Fitting an antibody to the cold shock protein Y4CH

A surface that mixes exposed aromatic rings with polar and charged groups poses two chemical problems at once. A binder must cover the rings with nonpolar atoms, and it must replace the hydrogen bonds that nearby groups lose when water is displaced. The site on the probable bacterial cold shock protein Y4CH was such a surface, and the binder was an antibody Fv. All structures were computed, and each effect came from comparing predicted interfaces rather than from measurement.

Target sequence: MASGTVKWFNSTKGFGFIAPDDGSPDVFVHISAVERAGLSTLKEGQKVSFEATQDRRSGKTSADNLRAL

Starting antibody: VH: QVQLVQSGAEVKKPGASVKVSCKASGYNLFYGLIHWVRQAPGQGLEWMGRISLYPDYTKYAPRLQDRVTMTRDTSTSTVYMELSSLRSEDTAVYYCARPKDGPYDDGAGLAYWGQGTTVTVSS VL: DVVMTQSPLSLPVTLGQPASISCKSSQSLLDDKGNNYLNWFQQRPGQSPRRLIYKGSDRVSGVPDRFSGSGSGTDFTLKISRVEAEDVGVYYCMQILQVPFTFGQGTRLEIK

Structure prediction before any mutation:
Amino acid sequence: MASGTVKWFNSTKGFGFIAPDDGSPDVFVHISAVERAGLSTLKEGQKVSFEATQDRRSGKTSADNLRAL
Amino acid sequence: QVQLVQSGAEVKKPGASVKVSCKASGYNLFYGLIHWVRQAPGQGLEWMGRISLYPDYTKYAPRLQDRVTMTRDTSTSTVYMELSSLRSEDTAVYYCARPKDGPYDDGAGLAYWGQGTTVTVSS
Amino acid sequence: DVVMTQSPLSLPVTLGQPASISCKSSQSLLDDKGNNYLNWFQQRPGQSPRRLIYKGSDRVSGVPDRFSGSGSGTDFTLKISRVEAEDVGVYYCMQILQVPFTFGQGTRLEIK
């Protein structure tokens, strides 16, 4: 589990980015992960906890198991 | 160089199904949404739903959710829209469309549109 | 569902004259950052829709500056300062605040 701040999120594009608190690179977040967390959207500046998981197909790291903090 | 290329026109009987494809080139579809919009002759535009190539995700307009299915083939960067139990009212041009990619919030709506696929449902 | 209502539905205009199209939404399209989730599209005869305006007022790159969008919340306007022959087509507003995304009925612009 990591924590961070939502950098931006756009529900029409279907994704956004989280800036991790530890200063590591921004983490991609897809609308599917937001909806799995029971959230309708994310807002710039919102504090969240998340798990960074690597997508086997693209190799890209993305956020899952989101919780609003 | 972003292109959305759709399959060709279809003529169908009432009660049949139609499956329209939309192939993306010139960009990576893995994280963005593709939307489907249709337009009956002489009519306005109706949003049908959205799909991502990866991860697996769909959202359908409630009015169509019982008859529409959207699928994808990630190996060919192609999404599909299938509409079942066709009626004459489903005669329309079907478009795929998407927002711009990129790591920035540009406030994008549907920036890129496919050429449209005419589906005619007639007895 | 958010209902989008355009007026007029038919808009004959003399070349070189201004045109104005109204779009009203059944609920506010503003977010807490002050962004309006409203797009304007142009559809020329036989073509796919083309986005003109996003966020209610921001012109898409490559769209002529004679096109402008204004308004906020529930009331939006698309203006063409001087109509040209190439502007013939149907204009749609679209809300992208919430699913299902919805369009206005369209305004047909014609040269009289």

Residues are numbered sequentially along each chain, not by an antibody convention. Antibody residues are marked heavy or light, and unmarked residues belong to the target. Each candidate was made from, and compared with, the working design, meaning the best design up to that point.

1. Heavy Gly32Trp was predicted to impair binding. The glycine in CDR-H1 had only grazed Lys13 and Phe15, and tryptophan packed against both. However, heavy Pro103 lost its backbone hydrogen bond to Trp8 and its contact with Phe17. The large, rigid ring may have filled one space at the cost of displacing CDR-H3. The starting antibody remained the working design.

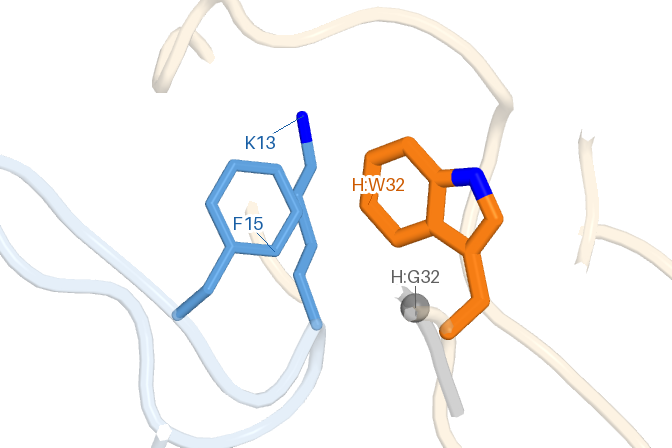
Heavy Gly32Trp beside Lys13 and Phe15, with the old side chain gray, the new one orange and target residues blue. Each close-up shows one of several predicted models, with close polar atoms joined by dashes; the text goes by what most predictions agree on, which may be fewer bonds.

2. Together, heavy Pro55Ser and Pro99Tyr were expected to reduce affinity greatly. The first proline had rested on His30 and the second on Thr12 and Lys13, but the candidate could not be placed reliably on the target. Proline restricts the backbone, so either mutation might have disturbed a loop's shape. Both were discarded.

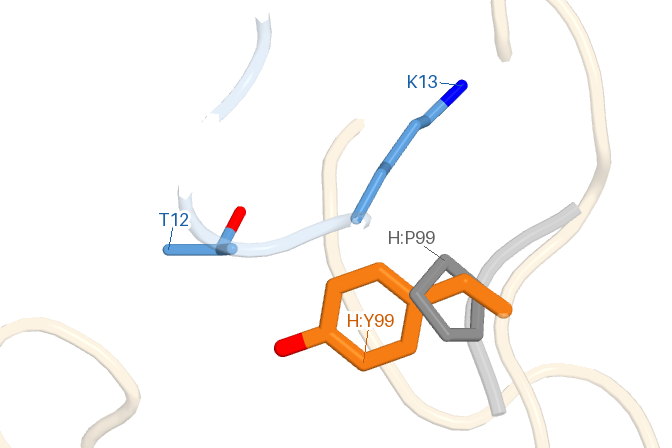
Heavy Pro99Tyr beside Thr12 and Lys13.

3. The candidate with heavy Tyr57Ile was expected to be a much weaker binder. This CDR-H2 tyrosine had lain across His30, Ile31, Ser32 and Glu35 and hydrogen-bonded to Glu35. Isoleucine has neither a broad ring nor a hydroxyl, which plausibly explains why no dependable binding geometry emerged. Tyrosine stayed.

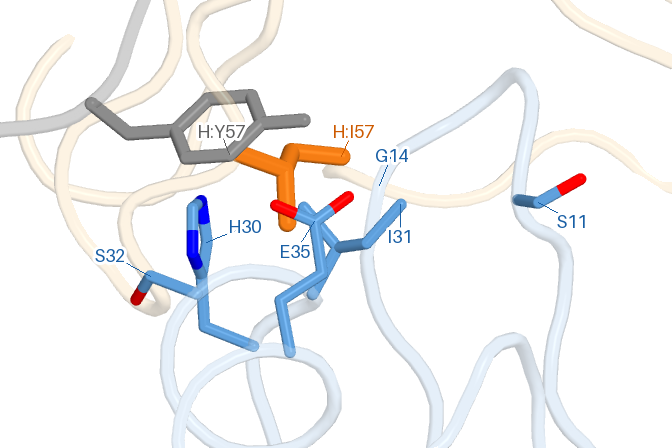
Heavy Tyr57Ile, laid onto the earlier design's pose, near His30, Ile31, Ser32 and Glu35.

4. Heavy Lys100Asp with heavy Tyr104Glu was predicted to improve binding. In CDR-H3, the glutamate packed on Trp8, which the tyrosine had only brushed, and the backbone of heavy Asp105 gained a hydrogen bond to Asn10. Heavy position 100 lost its backbone bond to Lys13, and contacts with Arg57 and Phe17 lapsed elsewhere. A more negative loop may have suited the positive Lys13, although neither mutation was tested alone. Both entered the working design.

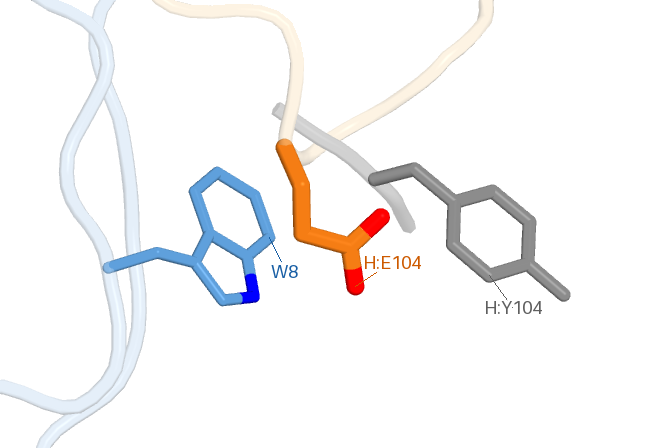
Heavy Tyr104Glu beside Trp8, with the old binder laid onto the new pose.

5. Pairing heavy Leu33Phe with light Asp32Trp was expected to reduce affinity. Phenylalanine kept the leucine's packing on Lys13, Gly14 and Ile31 but lost its backbone-to-backbone hydrogen bond with Lys13. Tryptophan gave up a salt bridge to Lys43. Despite new contacts with Lys60 and His30, heavy His35 and heavy Arg50 also lost their polar links to Thr12, Ser11 and Glu35. The added bulk may have misaligned these partners, and the pair was dropped.

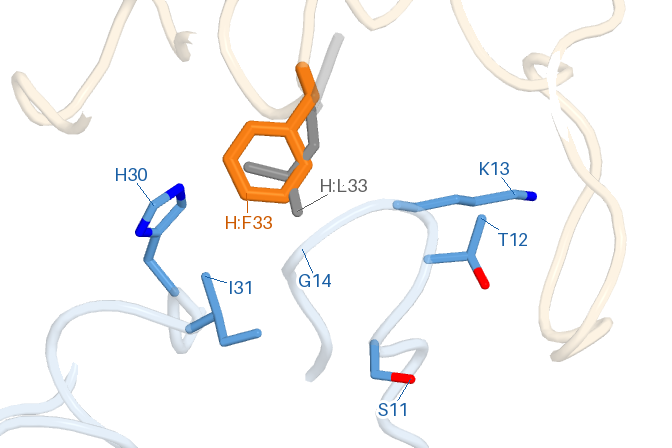
Heavy Leu33Phe among Ser11, Thr12, Lys13, Gly14 and Ile31.

6. Heavy Leu29Tyr and Pro55Thr were predicted to impair binding severely. Heavy position 29 made no lasting contact in either form, and threonine still packed on His30. Elsewhere, packing on Ile31 and Glu44 disappeared, and heavy Arg72 came close to the similarly charged Arg57. The cost therefore seemed indirect, perhaps arising from shifted loops. Neither mutation was kept.

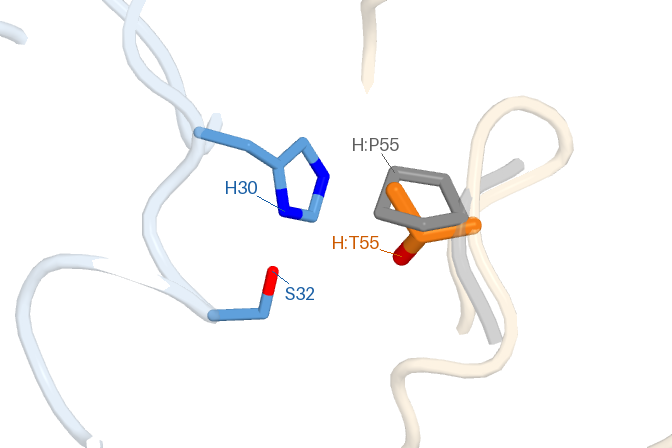
Heavy Pro55Thr beside His30 and Ser32.

7. A much weaker binder was expected from heavy Leu33Thr with heavy Ser52Asn. The leucine had supplied both packing and a backbone bond at Lys13, whereas the serine had scarcely reached His30. Shorter, polar threonine may have filled the leucine's place poorly, but without a reliable model of the complex the cause remained open. The working design was unchanged.

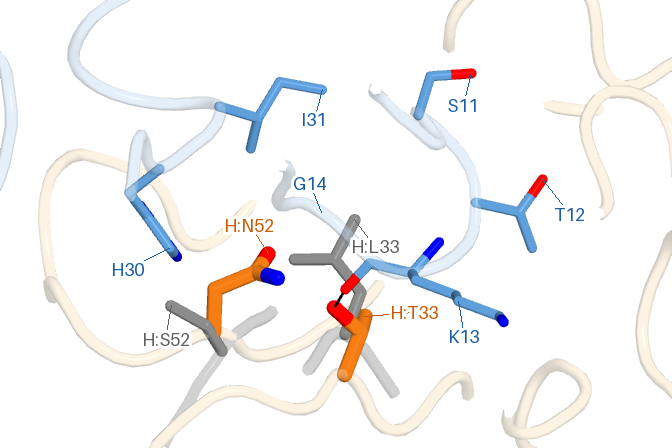
Heavy Leu33Thr and Ser52Asn near Lys13, Gly14, His30 and Ile31.

8. Heavy Ser52Asp plus heavy Glu104Asp was expected to reduce affinity sharply, and its position on the target was uncertain. One mutation put a charge where serine had skimmed His30, and the other shortened a side chain that had packed on Trp8. Extra negative charge was apparently not useful in itself. Both were set aside.

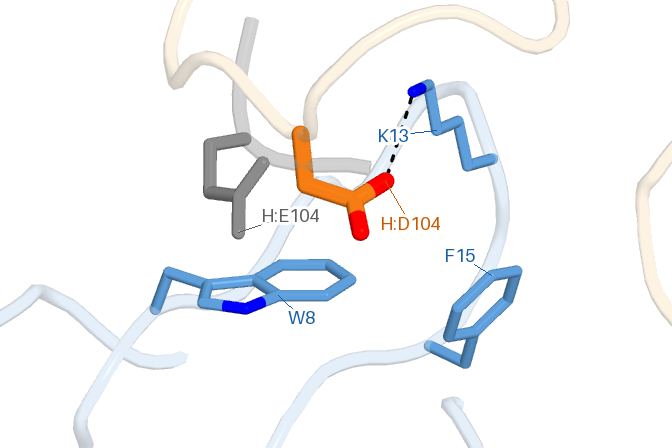
Heavy Glu104Asp near Trp8, Lys13 and Phe15.

9. Heavy Gly32Gln and Asp101Tyr were predicted to impair binding. Glutamine found no steady partner. Tyrosine packed on Lys13 and Phe15 and hydrogen-bonded to the Lys13 backbone, doing much more than the aspartate had, but light Asp32 lost its packing and salt bridge with Lys43. That loss, an unpaired amide or the removal of an acid near Lys13 may have outweighed the gains. The candidate was rejected.

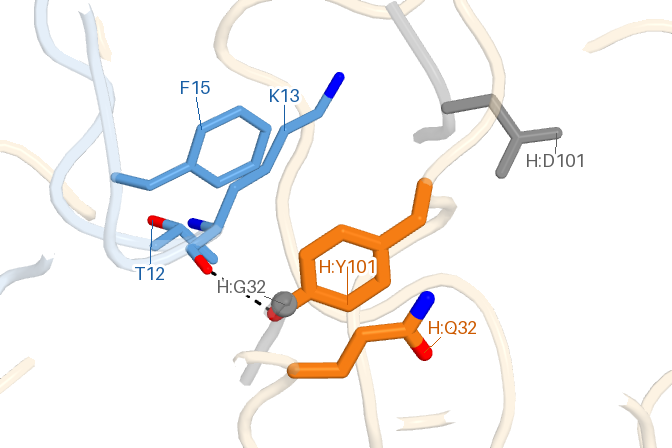
Heavy Asp101Tyr and Gly32Gln near Thr12, Lys13 and Phe15.

10. Heavy Gly32Met was expected to enhance affinity. Methionine packed on Lys13 and Phe15, which glycine had hardly reached. Heavy Tyr54 also regained Arg57, although light Asp32 stopped packing on Lys43. Tryptophan had reached the same two residues in the starting antibody, so methionine's advantage probably lay in a slender, flexible chain that fitted without crowding. It joined the working design.

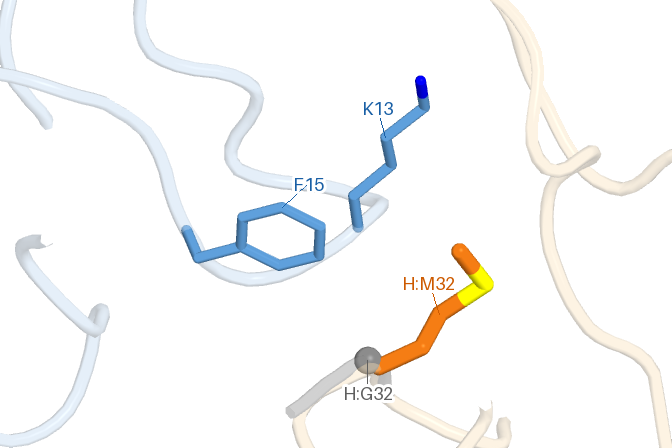
Heavy Gly32Met beside Lys13 and Phe15.

11. With heavy Pro103Leu and Ala108Gly, the candidate was expected to be a stronger binder. Leucine traded the proline's backbone bond to Lys13 for packing on Phe15, while glycine made a backbone hydrogen bond to Thr12 that alanine had lacked. Heavy Glu104 left Trp8 and bonded to Lys13 through its own backbone. Heavy Asp105 took over Trp8 and now bonded to Asn10 through its side chain, while heavy Tyr31 lost a bond to Ser58. Greater backbone freedom may have let CDR-H3 settle more closely. Both mutations were carried forward.

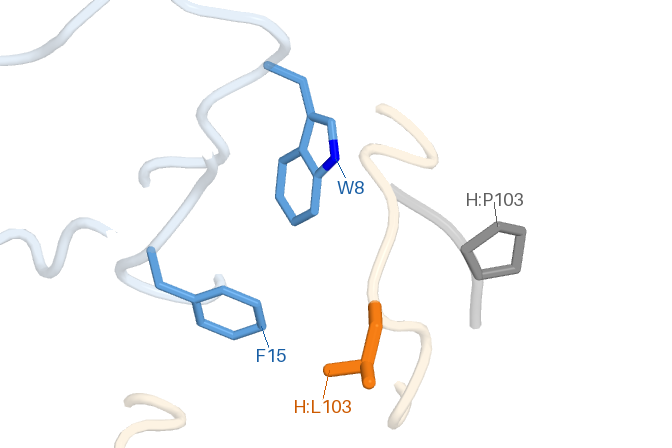
Heavy Pro103Leu near Trp8 and Phe15, with the old binder laid onto the new pose.

12. Heavy Met32Leu combined with heavy Gly102Gln was expected to reduce affinity. Leucine held Lys13 but missed Phe15, consistent with its shorter reach. Glutamine lost the glycine's backbone bond to Lys13, perhaps because the loop needed glycine's flexibility, and light Phe101 came away from Thr12. Either mutation could have been responsible, and neither was retained.

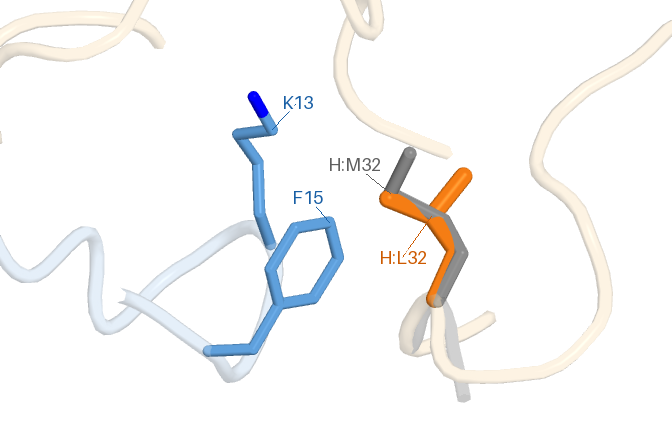
Heavy Met32Leu beside Lys13 and Phe15.

13. Heavy Asp105Met was predicted to impair binding. Aspartate had packed on Trp8 and hydrogen-bonded to Asn10, whereas methionine lay against Glu44 instead. The neighboring heavy Glu104 also lost its backbone bond to Lys13. The short polar side chain appeared to hold this stretch of loop in place, and it was kept.

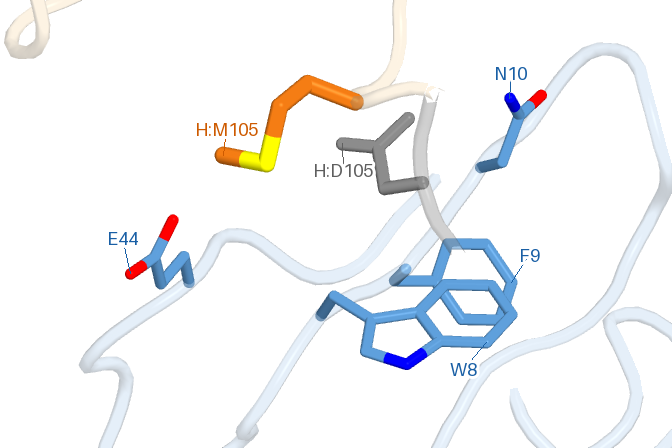
Heavy Asp105Met among Trp8, Phe9, Asn10 and Glu44.

14. A large reduction in affinity was expected from heavy Pro55Phe with heavy Gly108Ala. Phenylalanine added Phe28 to the existing His30 contact, but restoring alanine removed the backbone bond to Thr12. Heavy Met32 also lost Lys13 and Phe15, and heavy Tyr31 lost its backbone bond to His30. The new ring may have crowded CDR-H1, although the two effects were not separated. The working design stood.

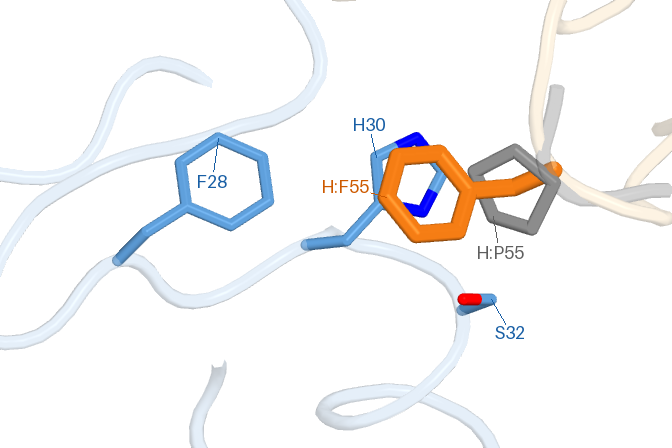
Heavy Pro55Phe near Phe28, His30 and Ser32.

15. Heavy Asp106Phe was predicted to impair binding greatly. Aspartate had made only glancing contact with Asn10 and Lys13, and phenylalanine merely brushed Phe9, Asn10 and Glu44. Although a bond to Ser58 returned, heavy Glu104 and heavy Asp105 lost their hydrogen bonds to Lys13 and Asn10. The aspartate, which stayed, may have mattered through its charge or by supporting its neighbors.

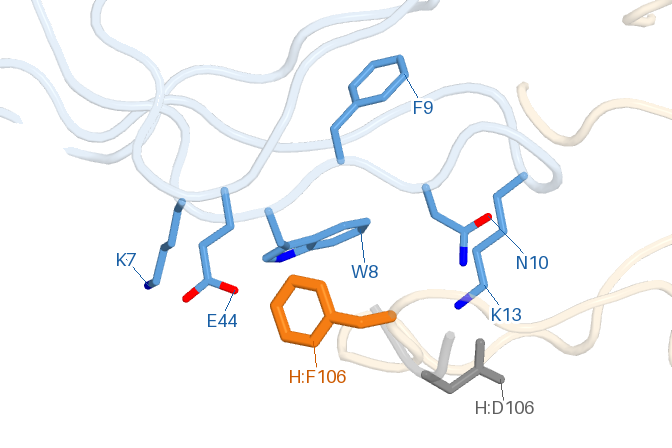
Heavy Asp106Phe near Phe9, Asn10, Lys13 and Glu44.

16. The candidate carrying heavy Tyr31Phe and Leu33Gly was expected to be a far weaker binder. Phenylalanine kept Phe15 and Phe28 and added Lys60, but lost the backbone bond to His30. Glycine preserved none of the leucine's contacts. The salt bridge to Glu35 and the bond to Asn10 also broke, while heavy Asp105 and light Asp31 approached the likewise negative Glu44. Removing the leucine may have let the whole interface slip. Both mutations were discarded.

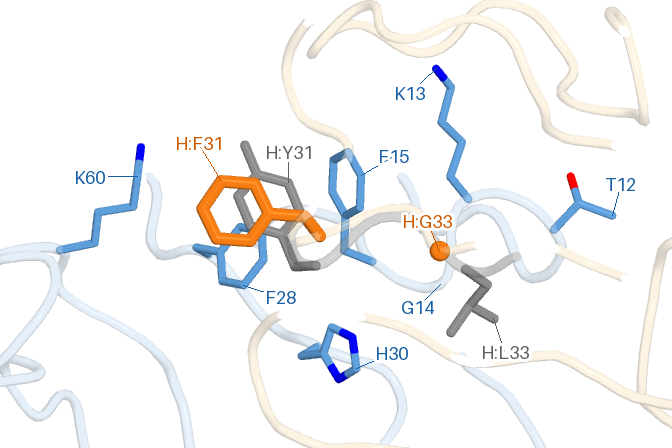
Heavy Tyr31Phe and Leu33Gly near Lys13, Gly14, Phe15, Phe28, His30 and Lys60.

The best design overall was candidate 11, which carried heavy Gly32Met, Lys100Asp, Pro103Leu, Tyr104Glu and Ala108Gly with an unchanged light chain. It was expected to be a much stronger binder than the starting antibody.

Final design: VH: QVQLVQSGAEVKKPGASVKVSCKASGYNLFYMLIHWVRQAPGQGLEWMGRISLYPDYTKYAPRLQDRVTMTRDTSTSTVYMELSSLRSEDTAVYYCARPDDGLEDDGGGLAYWGQGTTVTVSS VL: DVVMTQSPLSLPVTLGQPASISCKSSQSLLDDKGNNYLNWFQQRPGQSPRRLIYKGSDRVSGVPDRFSGSGSGTDFTLKISRVEAEDVGVYYCMQILQVPFTFGQGTRLEIK

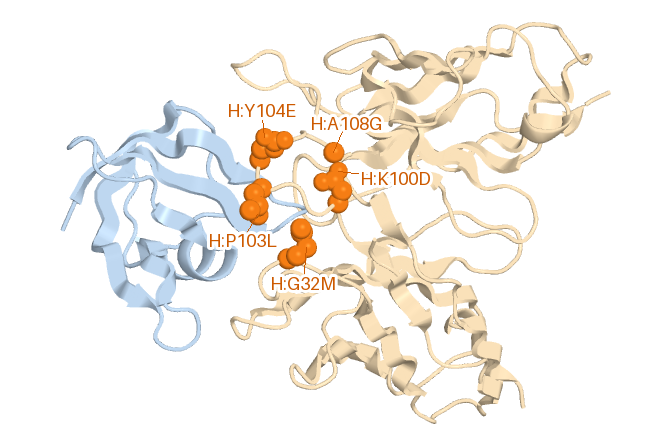
The whole final complex, with the target pale blue, the binder pale orange and side chains that differ from the start as orange spheres.

On the aromatic part of this site, the predictions favored well-fitted nonpolar cover, supplied by the heavy chain. Flexible methionine at heavy position 32, the only gain isolated in a single mutation, shared Phe15 with heavy Tyr31 and heavy Leu103. Compact heavy Pro55 met His30, and heavy Tyr57 offered a ring for the patch around Ile31 and a hydroxyl for Glu35, which also paired with heavy Arg50.

Along the polar stretch from Asn10 to Gly14, the predictions favored backbone hydrogen bonds and a flexible, acidic CDR-H3. That meant leucine at heavy position 33, glycines at heavy 102 and 108, and acids at heavy 100, 104, 105 and 106, although much of this evidence came from paired mutations. They disfavored bulky rings at heavy 32 and 106, nonpolar replacement of heavy Asp105, and every candidate that altered heavy Leu33, Pro55 or Tyr57. Added packing was generally not favored when it came at the expense of the surrounding hydrogen bonds and salt bridges.